Student: How does this 67-residue minibinder sit on its target, a Sel1 repeat family protein from Alphaproteobacteria?

Target: MRNRFVVMLLTSAVALSASFAQAATRSNGPIEMAKVEDPASEMKCLEAFVNSEFDFAHSLCLSLAQQGMPDAQLVTGLMYALGEGTEQNSNLAKLWLKEAVRNGSLEAKEALVDLKLAD

Starting binder: MKKAEKYLKELKKIAKKNGDLKSLMILVKAMTDMLRLMKENPDADDEDYEKIYKKFKKKLEKRRKKQ

Co-folded model of the target and the binder:
């Protein structure tokens, strides 16, 4: 059960060169993973946010969010909603929060309601 | 914001003792509520921030009970 999640993260390192390049580079330039898409990287994303390291948090969380990590998608959406580490953007906030919900984040569902972005 | 900073510092101490991802997520939520309050009500006083603090302190303390 938990091994499927870990295996997918590890194989993402290999698939990163194939599938990640398809998804990420079309946005506006090179997308590079924050080393390895593992739980420790997502933890660092959350830690940076709660430590007010907003520029770093936005850069790291956005990279992980683009790789489908739901907690990073949550924090990325929050940062766009609040204008922390990036210019405030309600459309991008809604986009990332809804993506986090699709990937199982209950916190993102609550955030959409609290931030009045639930449509 | 200086009012929110003291409360966030205390919440971080409690969450660090728990040391798990869910406690860190509770901190994310607390940070969000503090930042939102600052944006929506620049004149919010210490009592308004204390209410947020007490809400999340209670959540963090409930998580430690399985220790």
């Amino acid at each position: 059960m938990r091994n499927r999640f870990v295996v997918m993260l590890l194989t993402s390192a290999v698939a990163l060169s194939a599938s990640f390049a398809q998804a990420a580079t079309r946005s506006n330039g090179p997308i590079e993973m924050a080393k390895v898409e593992d739980p420790a990287s997502e933890m660092k994303c959350l830690e940076a946010f709660v430590n007010s390291e907003f520029d770093f948090a936005h850069s790291l969380c956005l990279s992980l969010a683009q790789q489908g990590m739901p907690d990073a998608q949550l924090v990325t959406g929050l940062m766009y909603a609040l204008g922390e580490g990036t210019e405030q953007n309600s459309n991008l906030a809604k986009l990332w929060l809804k993506e986090a919900v699709r990937n199982g984040s209950l916190e993102a569902k609550e955030a959409l309601v609290d931030l009045k972005l639930a449509d | 914001m200086k009012k929110a900073e003291k409360y966030l510092k205390e919440l971080k101490k409690i969450a660090k003792k728990n040391g798990d991802l869910k406690s860190l997520m509770i901190l994310v939520k607390a940070m969000t509520d503090m930042l939102r309050l600052m944006k929506e009500n620049p004149d919010a006083d210490d009592e308004d921030y204390e209410k947020i603090y007490k809400k999340f302190k209670k959540k963090l303390e409930k998580r430690r009970k399985k220790q």

Tutor: Mainly through helix 2. Binder L24, V28, M31 and L35 cover a hydrophobic strip that includes target M43, L46, F49, V50, F54 and L82, while K12 reaches in from helix 1. All structures and effects here come from computation, not experiment.

Student: The first step makes the binder replacements L21→M, V28→A, M31→R and T32→I. V28 and M31 share target F49 and V50; the others make glancing contact. Is predicted binding increased, decreased or unchanged?

Tutor: Greatly decreased. The binder shifts, with A28 against target L78 and R31 forming a salt bridge to target E84. That bridge probably cannot repay the disrupted hydrophobic packing.

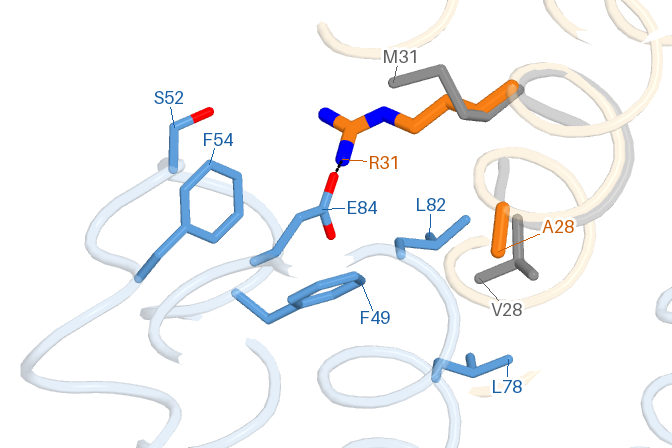
M31→R and V28→A near target F49, L78 and E84, with the old binder laid onto the new pose, old side chains gray, new ones orange and target residues blue. Each close-up shows one of several predicted models, with close polar atoms joined by dashes; the text follows the consensus of the predictions, so the two can differ.

Student: Should I expect K22→E, V28→A, M31→R and R64→S to boost binding? V28 and M31 lie on the strip; K22 and R64 have no steady partner.

Tutor: No, expect a steep decline. A28 keeps target F49 but loses L46 and V50, and E22 sits near target E107. Thinner packing and charge repulsion may both contribute.

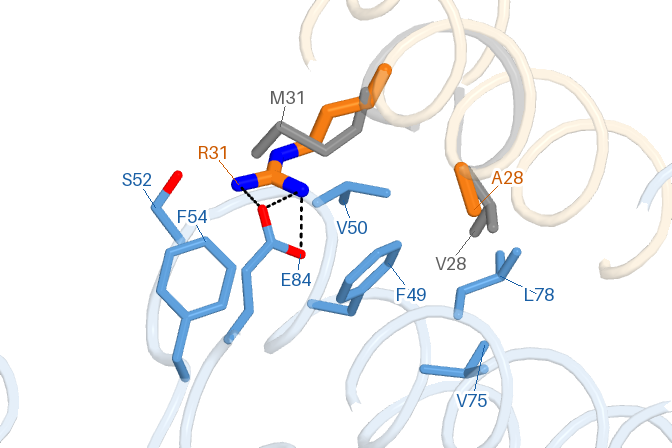
M31→R and V28→A near target F49, F54 and E84.

Student: Say whether M25→L with M38→K hurts or helps. On helix 2, M25 touches target D71, L74 and E107, while M38 makes no lasting contact.

Tutor: It helps, by prediction, and becomes the running best. L25 trades target L74 for L46, perhaps consolidating the hydrophobic core. K38 finds no partner, though an indirect contribution is possible.

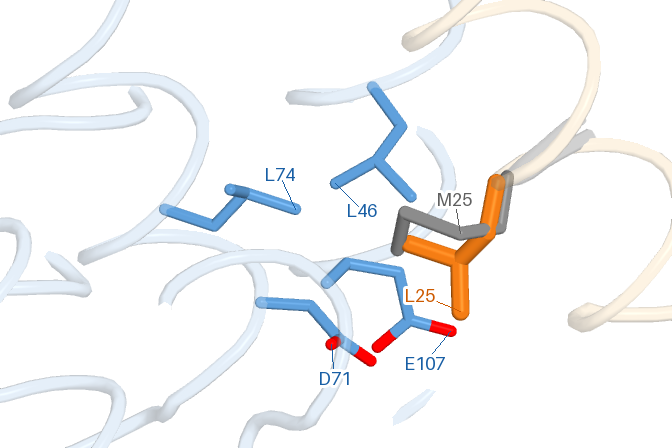
M25→L among target L46, D71, L74 and E107.

Student: Do K12→R, K22→Q, L27→K and L35→P impair binding? K12 and L27 contact target V50, K22 grazes target E107, and L35 rests against target F54 and L82.

Tutor: Yes, predicted binding is badly impaired, and no reliable pose emerges. Proline probably disrupts helix 2, and K27 puts charge where a hydrophobic contact was.

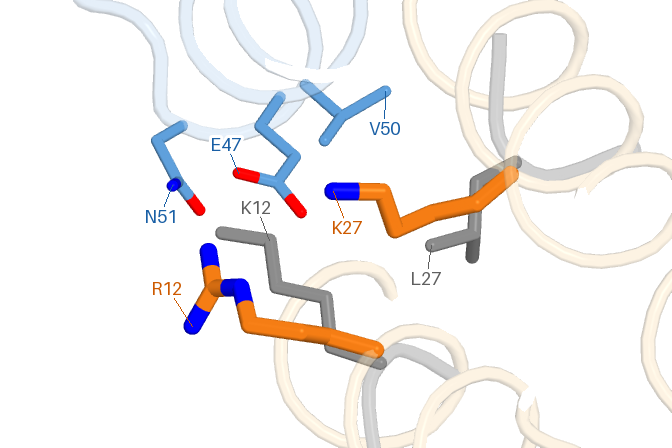
K12→R and L27→K, laid onto the earlier pose, near target E47, V50 and N51.

Student: Classify the effect of K12→L with K39→Y. K12 hydrogen-bonds to target N51 and the V50 backbone; K39 brushes target A81 and L82.

Tutor: Predicted binding decreases. Y39 gains a hydrogen bond to target E84, but leucine's side chain cannot make the bonds lysine did, which likely costs more.

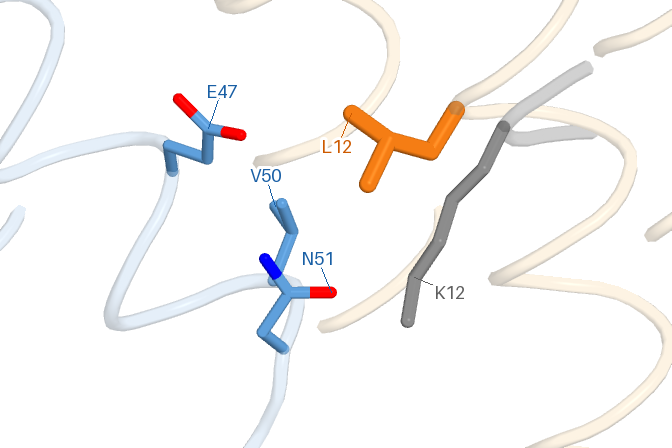
K12→L beside target E47, V50 and N51.

Student: Should I expect a boost from K13→R, L21→R and K29→Q? K13 has no steady partner, L21 skims target M43, L46 and D71, and K29 pairs with target D114.

Tutor: Yes, a boost is predicted, and this becomes the running best. R21 forms salt bridges with target E42 and D71, Q29 hydrogen-bonds to target E110, and R13 stays free. Arginine plausibly suits this acidic end of the strip, though its effect isn't isolated.

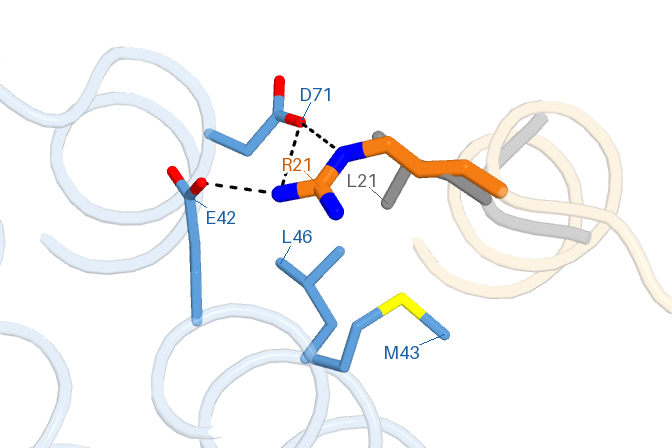
L21→R near target E42, M43, L46 and D71.

Student: Does V28→T with L35→V hurt or help? V28 nestles among target L46, F49 and V75; L35 reaches target F49, F54, L82 and E84.

Tutor: It hurts in the model. T28 loses target V75, and V35 loses both phenylalanines. A polar hydroxyl and a shorter side chain probably fit this oily surface less well.

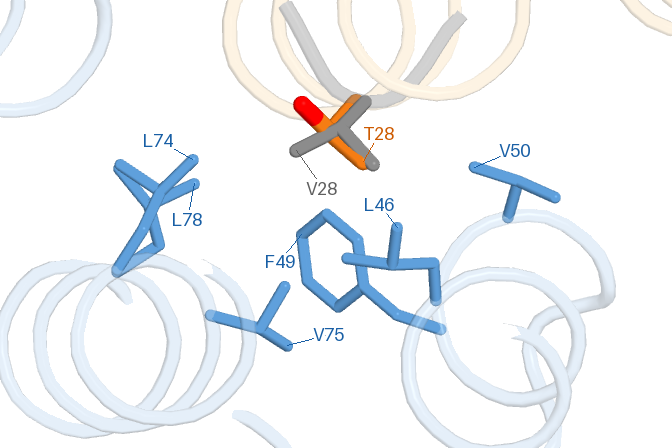
V28→T among target L46, F49 and V75.

Student: Do I14→L, L25→M, Q29→K and M31→R impair binding? I14 lacks steady contacts; L25 touches target L46, Q29 target E110, and M31 target F49, V50, S52 and F54.

Tutor: Yes, modelled binding is impaired. K29 pairs with target E110 and R31 hydrogen-bonds to target S52 and the V50 backbone. But M25 loses target L46 and R31 loses target F54, so the polar gains may not cover the lost packing.

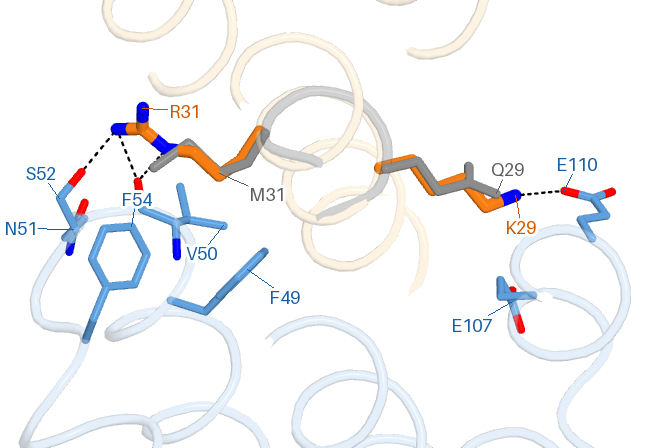
M31→R and Q29→K near target V50, S52 and E110.

Student: How would you classify R21→L, M31→F, T32→A and R36→Q? R21 bridges target E42 and D71, M31 lies on the strip, T32 grazes target L78, and R36 leans on target L115.

Tutor: As a predicted decrease. F31 keeps most of methionine's contacts and A32 settles against target L78, but L21 has no salt bridges and Q36 makes only faint contact. Losing the arginines beside an acidic surface is a likely cause.

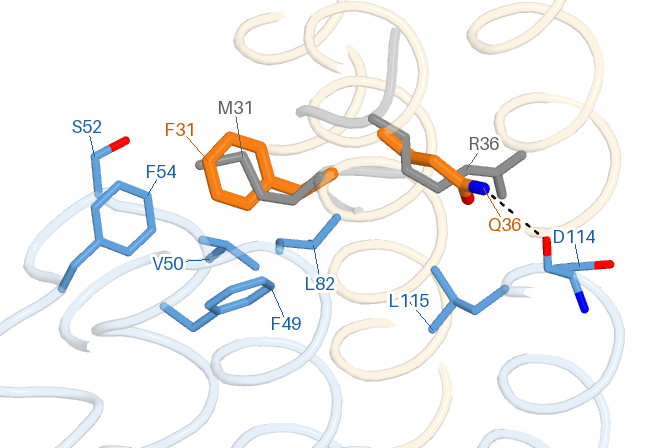
M31→F and R36→Q near target F49, F54 and L115.

Student: Should V28→L with T32→L boost binding? V28 sits against target L46, F49 and V75, while T32 just reaches target F49, L78 and L82.

Tutor: No, expect a large decline, with no dependable pose. Two larger side chains probably crowd the place where helix 2 lies close to the target.

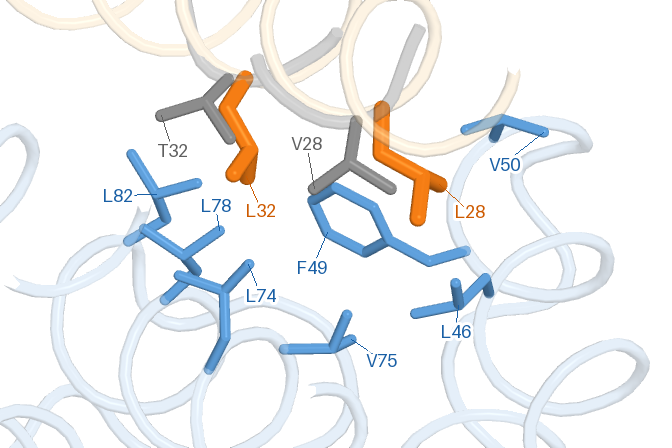
V28→L and T32→L, laid onto the earlier pose, near target F49, V75 and L78.

Student: Say whether A15→T, R21→Y, M31→A and K66→L hurt or help. Only R21, at target E42 and D71, and M31, on the strip, have steady contacts.

Tutor: Neither, by prediction, so the running best stays. Y21 lies against target M43 and L46 and hydrogen-bonds to D71, perhaps making up for the salt bridges. A31 hardly reaches the target, suggesting methionine is dispensable there.

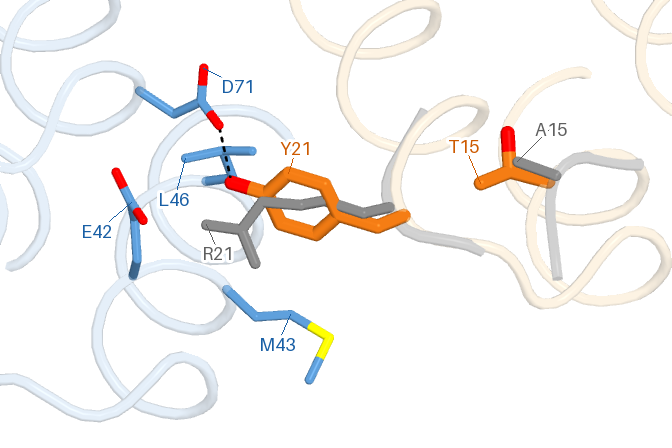
R21→Y and A15→T, with target E42, M43, L46 and D71.

Student: Do K2→T, L8→Y, T32→A and Q67→L impair binding? T32 lightly brushes target F49, L78 and L82; the others have no steady partner.

Tutor: No, they improve predicted binding and are carried forward. From helix 1, Y8 takes over K12's hydrogen bond to the target V50 backbone, and A32 fits against target L78, possibly seating the helix better. The loop residues T2 and L67 stay free. A32 also appeared in a losing step, so it can't take sole credit.

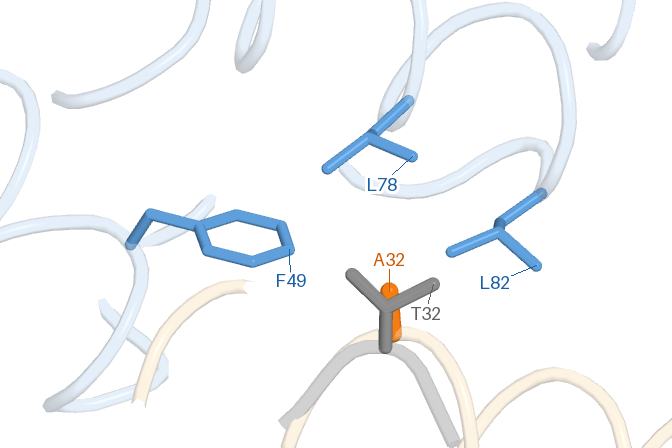
T32→A beside target F49, L78 and L82.

Student: Classify Y8→W, K12→T, L27→W and V28→W. Y8, L27 and V28 all contact target V50, and K12 bonds to target N51.

Tutor: Predicted binding is sharply decreased, and the binder can't be placed with confidence. Tryptophan probably overfills valine's site, although the other replacements may add to the damage.

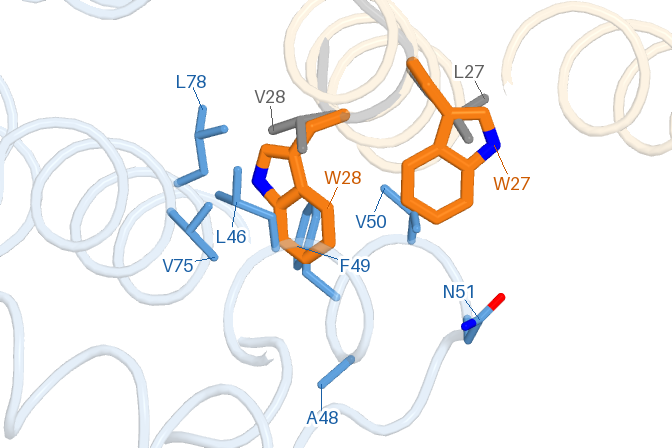
V28→W and L27→W, laid onto the earlier pose, near target L46, F49 and V50.

Student: Should I expect Y8→W, K12→R, L24→F and A32→L to boost binding? Y8 and K12 bond to target V50 and N51, L24 covers target M43, L46 and V50, and A32 meets target L78.

Tutor: No, expect a large drop. F24 adds target E47 and L32 adds target A111, but the binder shifts and V28 loses target L46 and V50. R12 picks up the backbone bond that W8 loses. The added bulk seems to lever the core out of place.

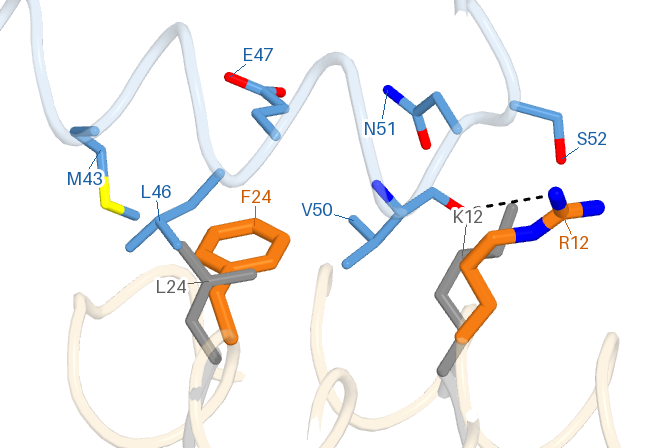
L24→F and K12→R near target M43, E47 and V50.

Student: Does K9→A with M31→A hurt or help? K9 has no regular contact, and M31 lies against target F49, V50 and F54.

Tutor: Neither, in the model, and the running best is kept. A31 only grazes target F49, again suggesting that methionine's packing adds little.

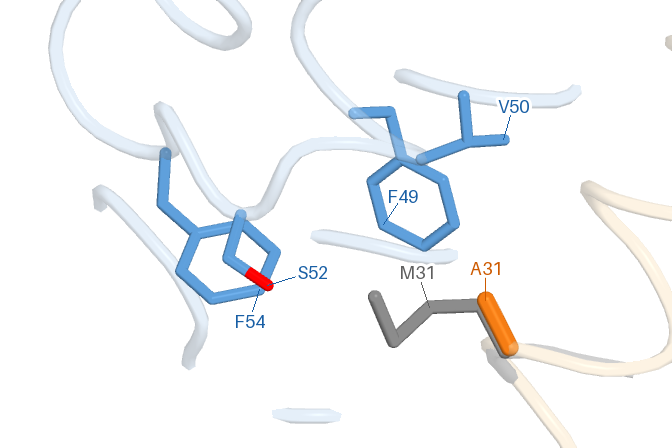
M31→A beside target F49, V50 and F54.

Student: Do L24→Y, L27→I and K39→R impair binding? L24 touches target M43, L46 and V50, L27 shares that V50, and K39 skims target L82.

Tutor: Yes, predicted binding is severely impaired. Y24 adds target E47, I27 keeps its contact, and R39 bonds to the target A81 backbone, while V28 loses target V50. The ring may wedge the helix away, but the contacts don't fully explain so large a fall.

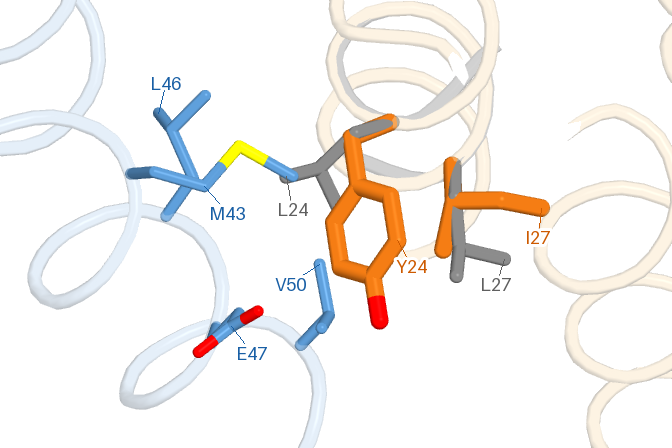
L24→Y and L27→I near target M43, L46, E47 and V50.

Student: Is binding increased, decreased or unchanged by K22→N with L24→V? K22 forms a salt bridge with target E107, and L24 covers target M43, L46 and V50.

Tutor: About unchanged, by prediction, so neither is kept. The bridge disappears, while V24 still holds target M43 and L46, which apparently suffices.

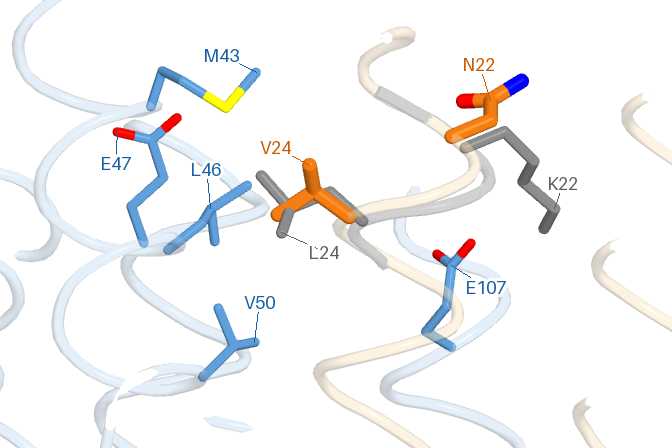
L24→V and K22→N near target M43, L46 and E107.

Student: Should K12→V, M31→W and R36→T boost binding? K12 bonds to target N51, M31 sits on the strip, and R36 touches target L82 and bonds to the D114 backbone.

Tutor: No, expect a steep decline. W31 hydrogen-bonds to target S52 but loses V50 and F54, and V12 and T36 lose their predecessors' bonds. Missing polar anchors and an awkward ring could both matter.

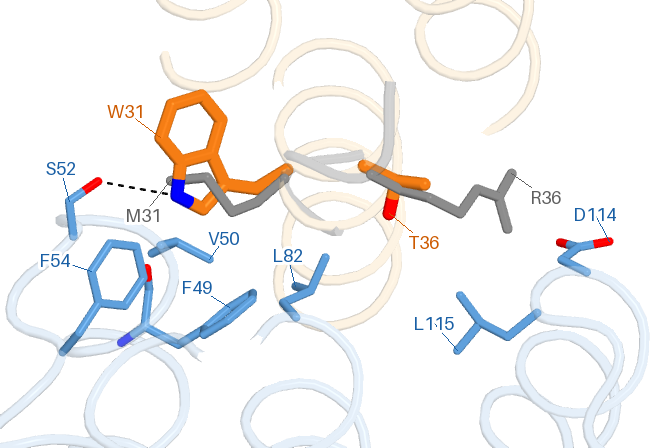
M31→W and R36→T near target F49, S52, L82 and D114.

Student: Say whether K12→E, L24→P, V28→L and R36→G hurt or help. L24 and V28 share target L46 and V50; K12 and R36 bond to target N51 and D114, respectively.

Tutor: They hurt predicted binding greatly, leaving no trustworthy pose. Proline and glycine likely destabilize helix 2, and L28 may crowd the core.

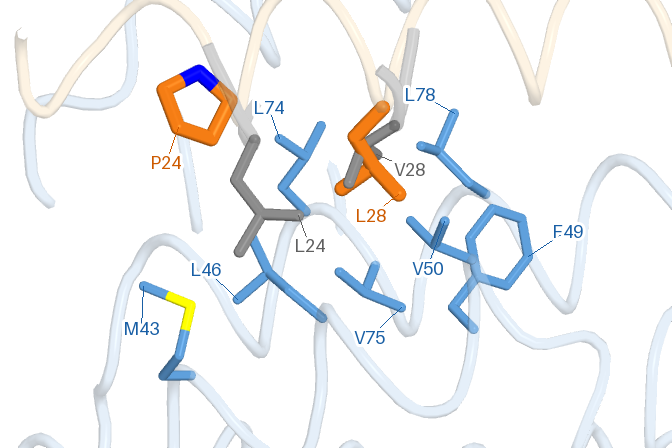
V28→L and L24→P near target M43, L46, F49 and V50.

Student: Which design is best overall?

Tutor: The one carrying K2→T, L8→Y, K13→R, L21→R, M25→L, K29→Q, T32→A, M38→K and Q67→L. It is predicted to bind far better than the start, with a confidently modelled interface.

Final binder: MTKAEKYYKELKRIAKKNGDRKSLLILVQAMADMLRLKKENPDADDEDYEKIYKKFKKKLEKRRKKL

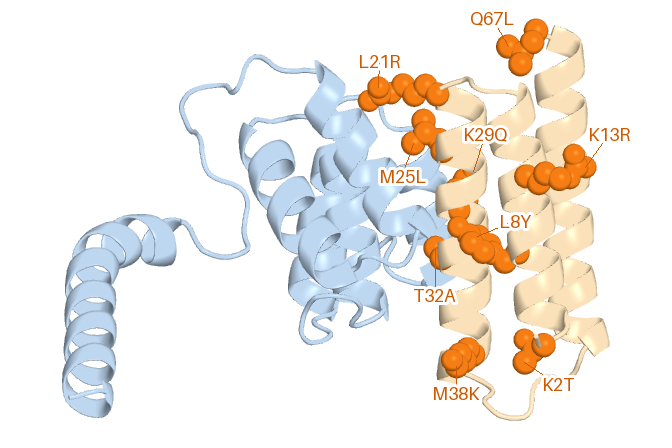
The whole final complex, with the target pale blue, the binder pale orange and side chains that differ from the start as orange spheres.

Student: What does this target want from a binder?

Tutor: The predictions favor an unbroken helix laying modest aliphatic side chains along the hydrophobic strip: binder L24, L25, V28, A32 and L35. V28 looks least forgiving, since every step that replaced it did worse, though always alongside other replacements. Position 24 tolerates valine, and 31 tolerates alanine.

Around that core they favor polar anchors: R21 at target E42 and D71, with tyrosine a possible substitute; Y8 and K12 at target V50 and N51; Q29 at target E110; and R36 at target D114. They argue against aromatic rings at binder position 24, bulk at 28 or 32, arginine or large rings at 31, proline in helix 2, and giving up core packing to gain a salt bridge.